The binder covers a broad, largely hydrophobic surface of its target, a DUF4878 domain-containing protein from Verrucomicrobiaceae. Helices rich in methionine and leucine form the middle of this surface, bordered by strands and acidic loops. The binder is an 89-residue, three-helix minibinder.

Target: MLAVSVSLSGCGSKKHKSPEAVFEAAKSAMADEDMEGFMNCLTPESQDLLAGAMVMLGTMMKGLAALGGEDADAQQSMSKIGKVLEDHGLTEDAMKKMEGADESDPASAMKRLVEPVKDKAAFVGDMFEVFSGMEDGAAVQKDFQFKGTLKDIKIDGDSASAVLEDGGTSDPFQFKKVKGSWLIHLDPSELAGGFPGN

Starting binder: SKKSTKFIKLLIRMLEALLDKAEDLEKETEDDDDDKRRKRIRRIIEFAKVLIKKLERLKEKGSISGISVLKIVLNVVYAFYKFFVIEEN

Predicted structure:
Amino acid sequence: MLAVSVSLSGCGSKKHKSPEAVFEAAKSAMADEDMEGFMNCLTPESQDLLAGAMVMLGTMMKGLAALGGEDADAQQSMSKIGKVLEDHGLTEDAMKKMEGADESDPASAMKRLVEPVKDKAAFVGDMFEVFSGMEDGAAVQKDFQFKGTLKDIKIDGDSASAVLEDGGTSDPFQFKKVKGSWLIHLDPSELAGGFPGN
Amino acid sequence: SKKSTKFIKLLIRMLEALLDKAEDLEKETEDDDDDKRRKRIRRIIEFAKVLIKKLERLKEKGSISGISVLKIVLNVVYAFYKFFVIEEN
Repeated sequence: MLAVSVSLSGCGSKKHKSPEAVFEAAKSAMADEDMEGFMNCLTPESQDLLAGAMVMLGTMMKGLAALGGEDADAQQSMSKIGKVLEDHGLTEDAMKKMEGADESDPASAMKRLVEPVKDKAAFVGDMFEVFSGMEDGAAVQKDFQFKGTLKDIKIDGDSASAVLEDGGTSDPFQFKKVKGSWLIHLDPSELAGGFPGN
Repeated sequence: SKKSTKFIKLLIRMLEALLDKAEDLEKETEDDDDDKRRKRIRRIIEFAKVLIKKLERLKEKGSISGISVLKIVLNVVYAFYKFFVIEEN
């Protein structure tokens, strides 16, 4: 009997036998608007990176809302972001770790920033819900739809690569096998490709 | 089609705010002898403008690869991270 899930087990407790399997799990999580389930399809390093990105986005949104003055919607957004951060162990003292950070190594900075977070998947899910609620939550999550087909899948030991073909776009896709499960790997080095030279 | 682009619009608004702050900082440091810091500020301004253009194109398409969105989110965060490091130093 195939895969009738009766629990919240998405990607979190399931071992993925192949790059294709974890990609389909991630695609299904996004279609179900399950950001936590999507996070569980990512390598631990990729979870650090995305969780850190959510902290940075949240901090910047709080800063922008404070500059907007006493707007009630801005104050509510600041309060919701603050509560999620505190609920996940991210106090003001924890975020001061970014002082003196090395601007050339954002992946290490993101990892340090989110070290207090015990459940990064739950944290990213909670933050994504706050961002989504600022206007229309379902609409925000639809921007993360995965479409298309994996092509040119190449497996080399515990690493794999592929290309995601979606009509007019072609995106590299990487995977790593971690403790017997294939997971999607977001490569931090791809961030450097967009930034102008020093 | 009337596909949602609200998260992309949010990222554009954040980048526009970053751009405004970076341009203000560039003006404040115009008479500063620290050429390296001024060049870093200009690079952030240029990067933010490039990201806004990419996001505007994605918004117009209405059909977006989720992995492309994730990569752009990380680039947006990277721009803010570099600005934060410059402003704090």

All structures and binding outcomes here are computed, and none has been measured.

## Step 1: I86L

Problem: What is the expected binding outcome of I86L in helix 3?

Solution: Probably diminished binding, so I86 stays. The isoleucine only grazes the target's E103, yet the leucine variant cannot be placed with confidence. So faint a contact does not explain the loss.

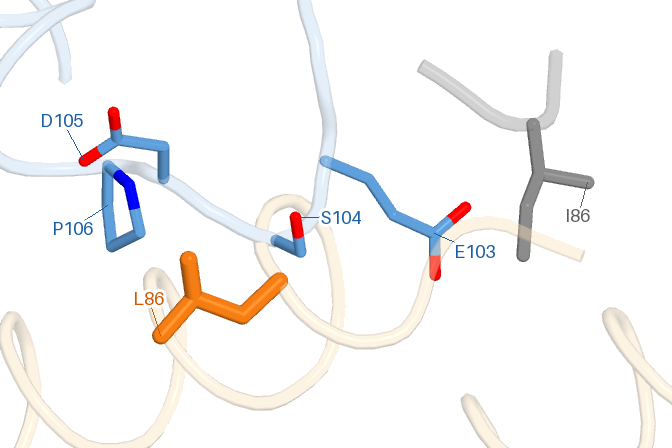
I86L laid onto the earlier pose near target E103 and P106, with the old side chain gray, the new one orange and target residues blue. Here and below, any dashes link polar atoms that lie close in one sampled model; only those that persist from model to model count as bonds in the text.

## Step 2: K82Y

Problem: Is K82Y in helix 3 an upgrade over the best design so far?

Solution: Yes, a predicted upgrade, and it is kept. The lysine pairs with the target's E103 and rests against F195. Tyrosine gives up the salt bridge but still touches both, adds P106, and hydrogen-bonds to N198 and the E103 backbone. A ring with a polar tip seems to suit this mixed surface.

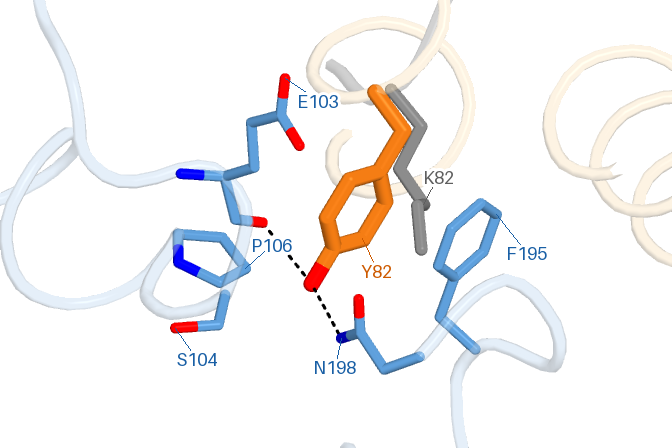
K82Y with target E103, P106, F195 and N198.

## Step 3: F7K/V77I

Problem: How does F7K/V77I, in helices 1 and 3, look for binding?

Solution: Very poor: predicted binding falls sharply, and both are dropped. F7 lies against the target's L57, F131 and F144, and V77 against A53, M56 and M110. The variant has no reliable pose. A charge among hydrophobic residues or crowding by isoleucine could each be responsible.

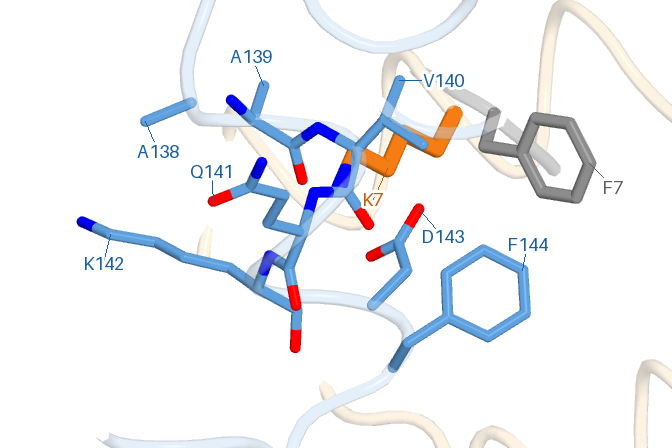
F7K laid onto the earlier pose near target V140, D143 and F144.

## Step 4: L70N

Problem: What is the expected binding outcome of L70N in helix 3?

Solution: Probably greatly diminished binding, so L70 stays. The leucine nestles among the target's F38, F144 and F146, while the variant finds no convincing placement. These rings likely offer a polar amide little to replace the water it must shed.

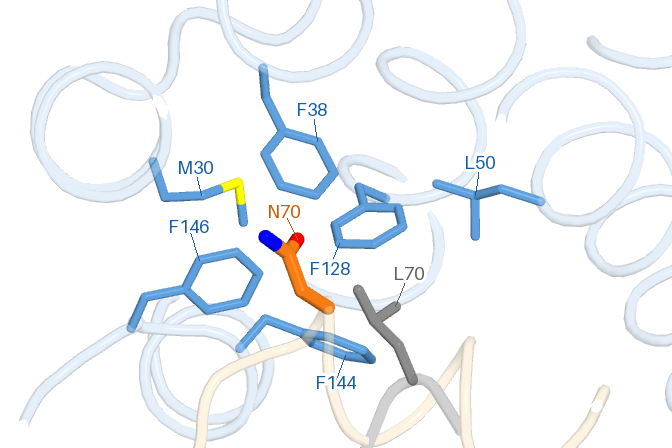
L70N laid onto the earlier pose among target F38, F144 and F146.

## Step 5: N75D

Problem: Is N75D in helix 3 an upgrade for binding?

Solution: No, it is predicted to be a sideways move, and N75 stays. Asparagine brushes the target's L191, and aspartate brushes L191 and A192. The position seems peripheral enough to tolerate a charge.

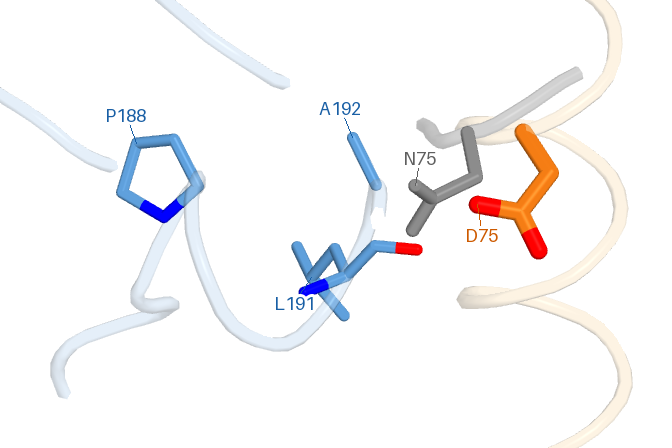
N75D beside target L191 and A192.

## Step 6: L70Y

Problem: How does L70Y in helix 3 look for binding?

Solution: Poor: modelled binding deteriorates, and leucine is retained. Tyrosine keeps the target's F38 but trades F144 and F146 for M30, M35 and L50. The binder's Y82 also loses its hydrogen bond to target N198. Taken with L70N, this suggests a pocket that prefers a nonpolar side chain of moderate size.

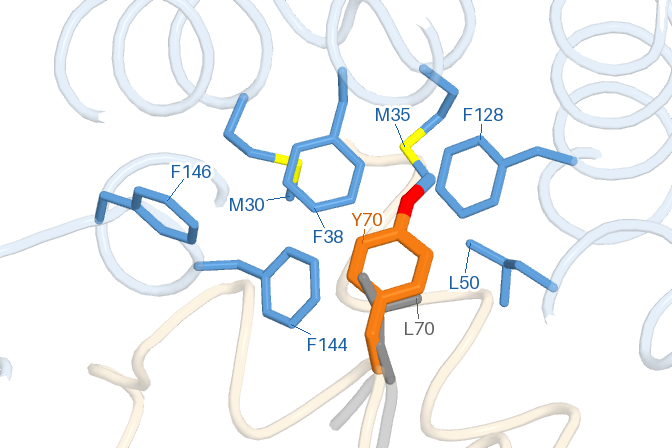
L70Y among target M30, M35, F38, L50, F144 and F146.

## Step 7: Y78R

Problem: What is the expected binding outcome of Y78R in helix 3?

Solution: Probably much weaker binding, so Y78 stays. Its ring packs against the target's P106 and P188, whereas the arginine variant has no dependable pose. Prolines pair well with aromatic faces, which a flexible, charged side chain may struggle to imitate.

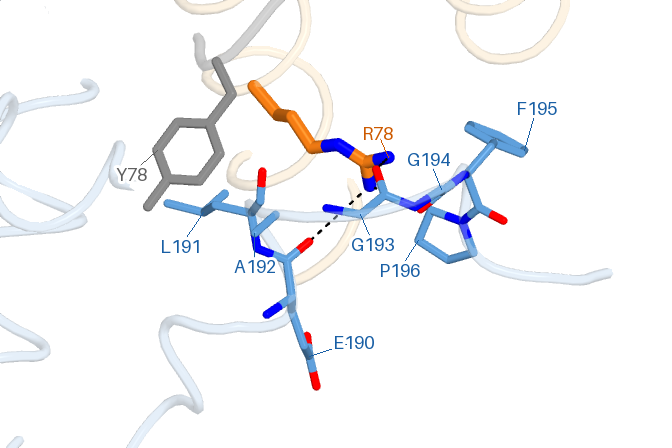
Y78R near target L191, A192 and F195.

## Step 8: L74I/V77F

Problem: Is L74I/V77F in helix 3 an upgrade for binding?

Solution: No, it is a predicted downgrade, and neither is kept. Position 74 shifts from the target's L49 to L186, while F77 touches the same A53, M56 and M110 as valine. Elsewhere, binder M14 loses target M61, and binder Y82 loses its bond to N198. The altered shapes may unsettle the helix, though their effects cannot be separated.

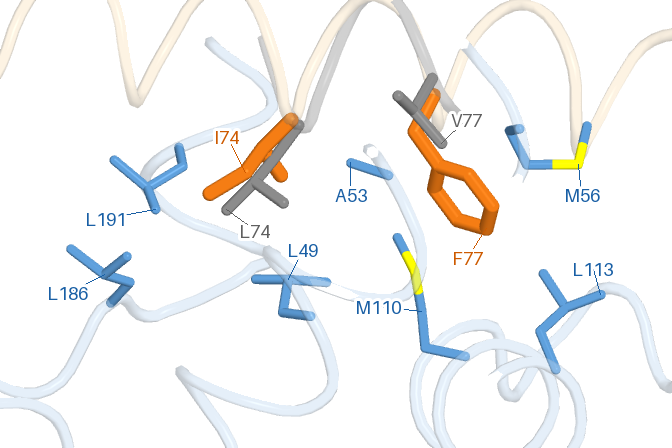
L74I/V77F with target L49, A53, M56, M110 and L186.

## Step 9: F80Y/V85K

Problem: How does F80Y/V85K in helix 3 look for binding?

Solution: Promising: predicted binding improves, and both carry forward. Y80 rests on the target's M60, as phenylalanine does. K85 retains valine's contact with target E103 and adds hydrogen bonds to the backbone of M98 and A101. Lysine's reach toward these carbonyls is a plausible benefit, but neither mutation is tested alone.

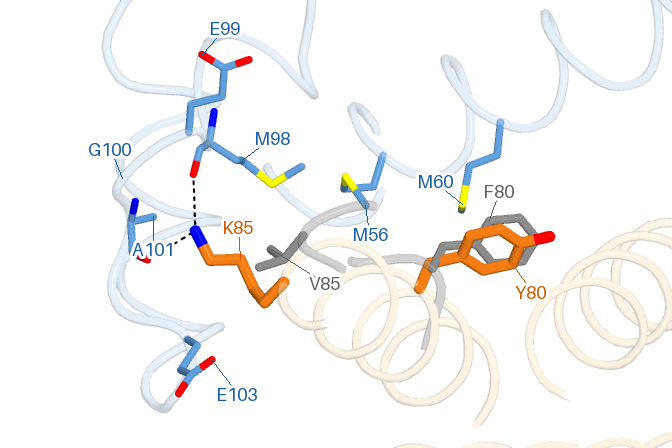
F80Y/V85K with target M60, M98, A101 and E103.

## Step 10: F47D

Problem: What is the expected binding outcome of F47D in helix 2?

Solution: Probably diminished binding, so F47 stays. Phenylalanine leans on the target's A192 and F195, which aspartate hardly reaches, and some helix 1 contacts disappear too. A short, charged side chain presumably leaves this nonpolar patch uncovered.

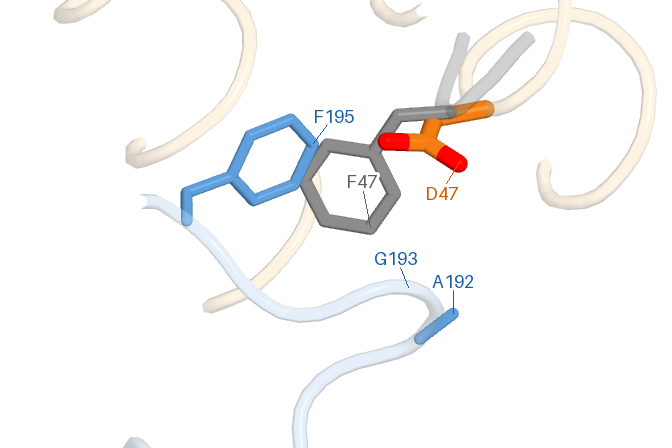
F47D beside target A192 and F195.

## Step 11: M14L

Problem: Is M14L in helix 1 an upgrade for binding?

Solution: Yes, the prediction makes it an upgrade, and it joins the best design so far. Methionine touches the target's L57, M60 and L64; leucine exchanges L57 for M61. The binder's R13 now meets target L64, and V77 picks up L57. Leucine's less flexible shape may settle better against this hydrophobic helix.

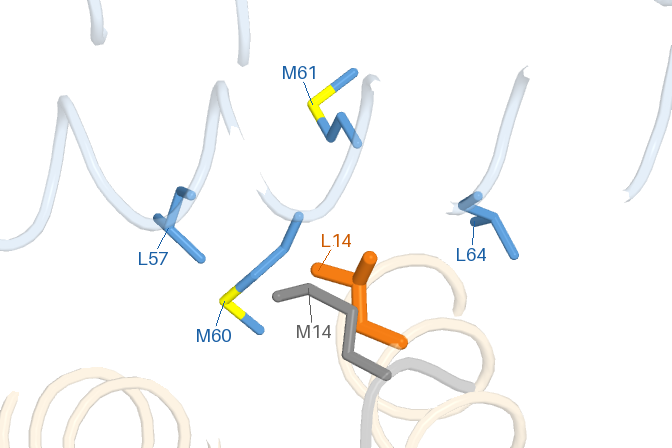
M14L against target L57, M60, M61 and L64.

## Step 12: K71E

Problem: How does K71E in helix 3 look for binding?

Solution: Very poor: computed binding drops steeply, so K71 stays. Both side chains touch the target's L191, but glutamate brings negative charge near target D171, making repulsion a likely cause. Farther away, binder R40 loses its salt bridge to E103, and binder Y81 rearranges its contacts.

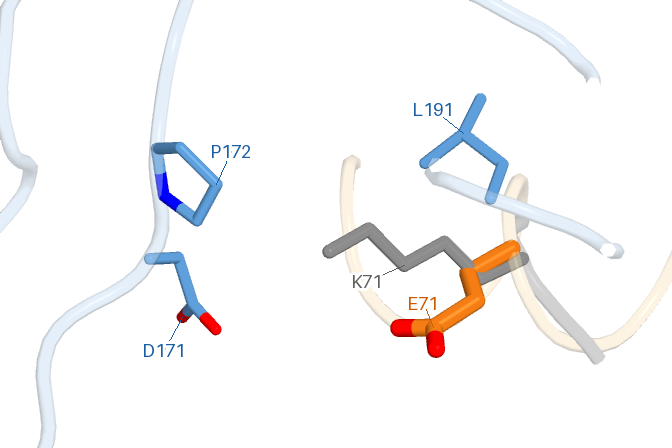
K71E near target D171, P172 and L191.

## Step 13: S68Q/N75Q/V76L

Problem: What is the expected binding outcome of S68Q/N75Q/V76L in helix 3?

Solution: Probably improved binding, and all three are adopted. Q68, like serine, only skims the target near D171, and Q75 gives up asparagine's hydrogen bond to the L191 backbone. L76 packs against target M60, which valine scarcely reaches, and binder K3 gains a salt bridge to E129. Fuller coverage of M60 may help, but the credit belongs to the set.

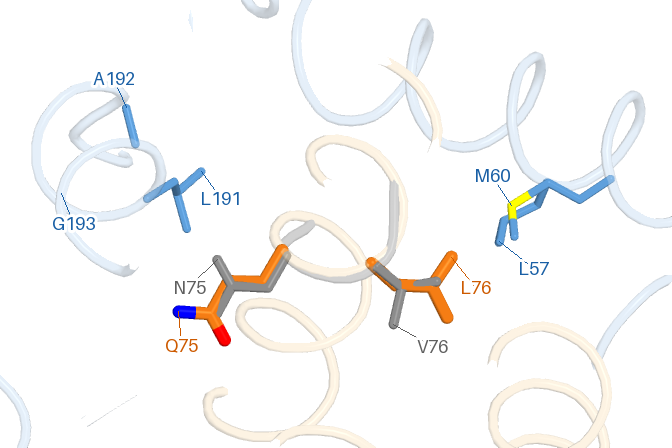
N75Q and V76L with target M60, L191 and A192.

## Step 14: K2N

Problem: Is K2N in helix 1 an upgrade for binding?

Solution: No, it is a modelled downgrade, and K2 stays. Lysine just brushes the target's A138, and asparagine makes no lasting contact. Binder L10 and F84 lose target M134 and E99 respectively, but the local contacts do not explain why.

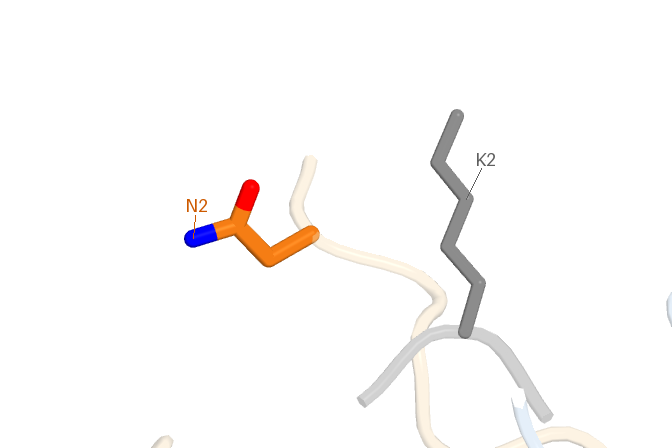
K2N with the old binder laid onto the new pose and no target residue close enough to draw.

## Step 15: S4Q

Problem: How does S4Q in helix 1 look for binding?

Solution: Unremarkable, with predicted binding about unchanged, so S4 stays. Serine touches the target's F144, and glutamine touches D143 instead. Binder K3 and R40 lose their salt bridges while V73 gains target L57, so the changes may roughly cancel.

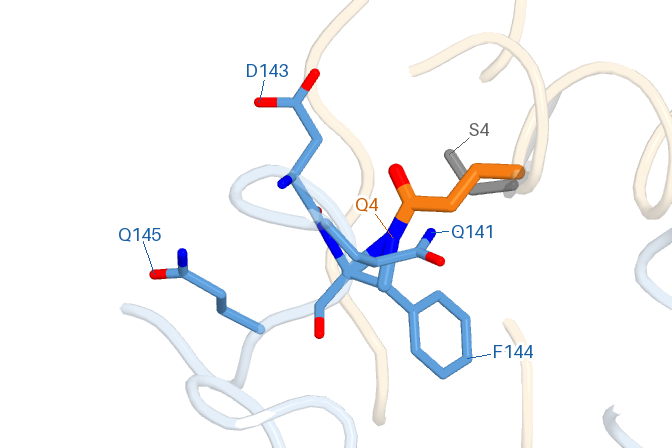
S4Q beside target D143 and F144.

## Step 16: S4N/L74Y

Problem: What is the expected binding outcome of S4N/L74Y, in helices 1 and 3?

Solution: Probably far weaker binding, and both are discarded. N4 leaves the target's F144 and only skims the Q141 to D143 loop. Y74 keeps leucine's contacts with target L49, L50 and L191 and adds L186, while binder K3 and F7 lose contacts. Since position 4 tolerates glutamine, crowding by tyrosine is the likelier cause, though it is not isolated.

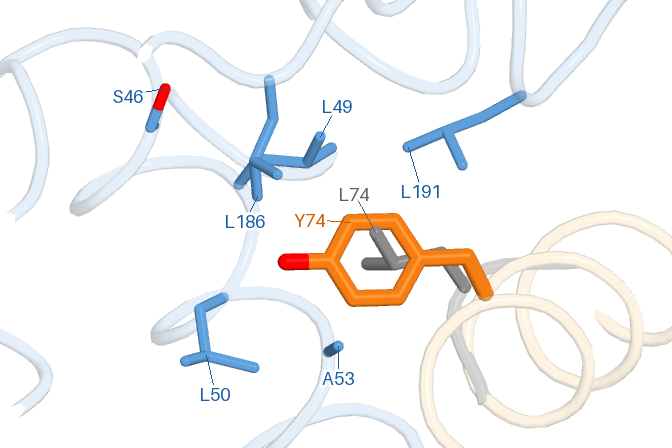
L74Y among target L49, L50, L186 and L191.

## What this target wants

The best design overall comes from step 13 and carries M14L/S68Q/N75Q/V76L/F80Y/K82Y/V85K. It is predicted to bind far better than the starting binder, with a confidently modelled interface.

Final binder: SKKSTKFIKLLIRLLEALLDKAEDLEKETEDDDDDKRRKRIRRIIEFAKVLIKKLERLKEKGSISGIQVLKIVLQLVYAYYYFFKIEEN

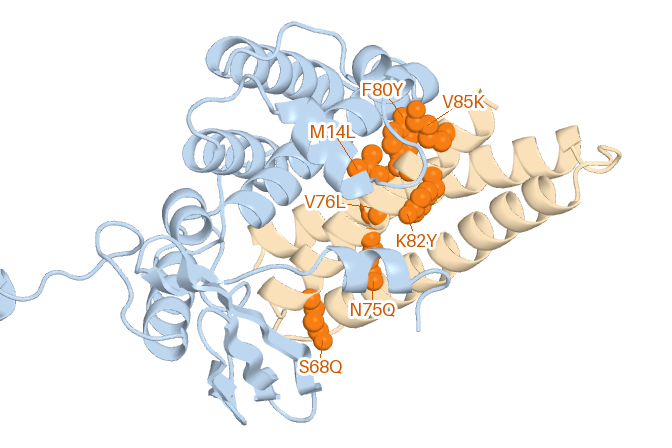
The final complex, with the target pale blue, the binder pale orange and side chains that differ from the start as orange spheres.

The predictions favor a hydrophobic center on helix 3, with binder L70 by the target's F38, L74 on L49 and L50, and V77 by A53 and M56. Helix 1 extends it, with F7 on target F131 and L14 on M60, M61 and L64. Binder L76 and Y80, each adopted alongside other mutations, also cover M60.

Around this center, the models favor aromatic rings: binder Y78, Y81 and Y82 around the target's P106, and F47 on F195. At the acidic borders they favor lysines, with binder K71 facing target D171 and K85 reaching the backbone from M98 to A101. Binder positions 4 and 75 allow some polar variation.

The predictions argue against asparagine or tyrosine at binder position 70, charges in place of the rings at 47 and 78, and an acid at 71. Extra bulk at 74 or 77 and lysine at 7 are also suspect, although these appear only in paired mutations.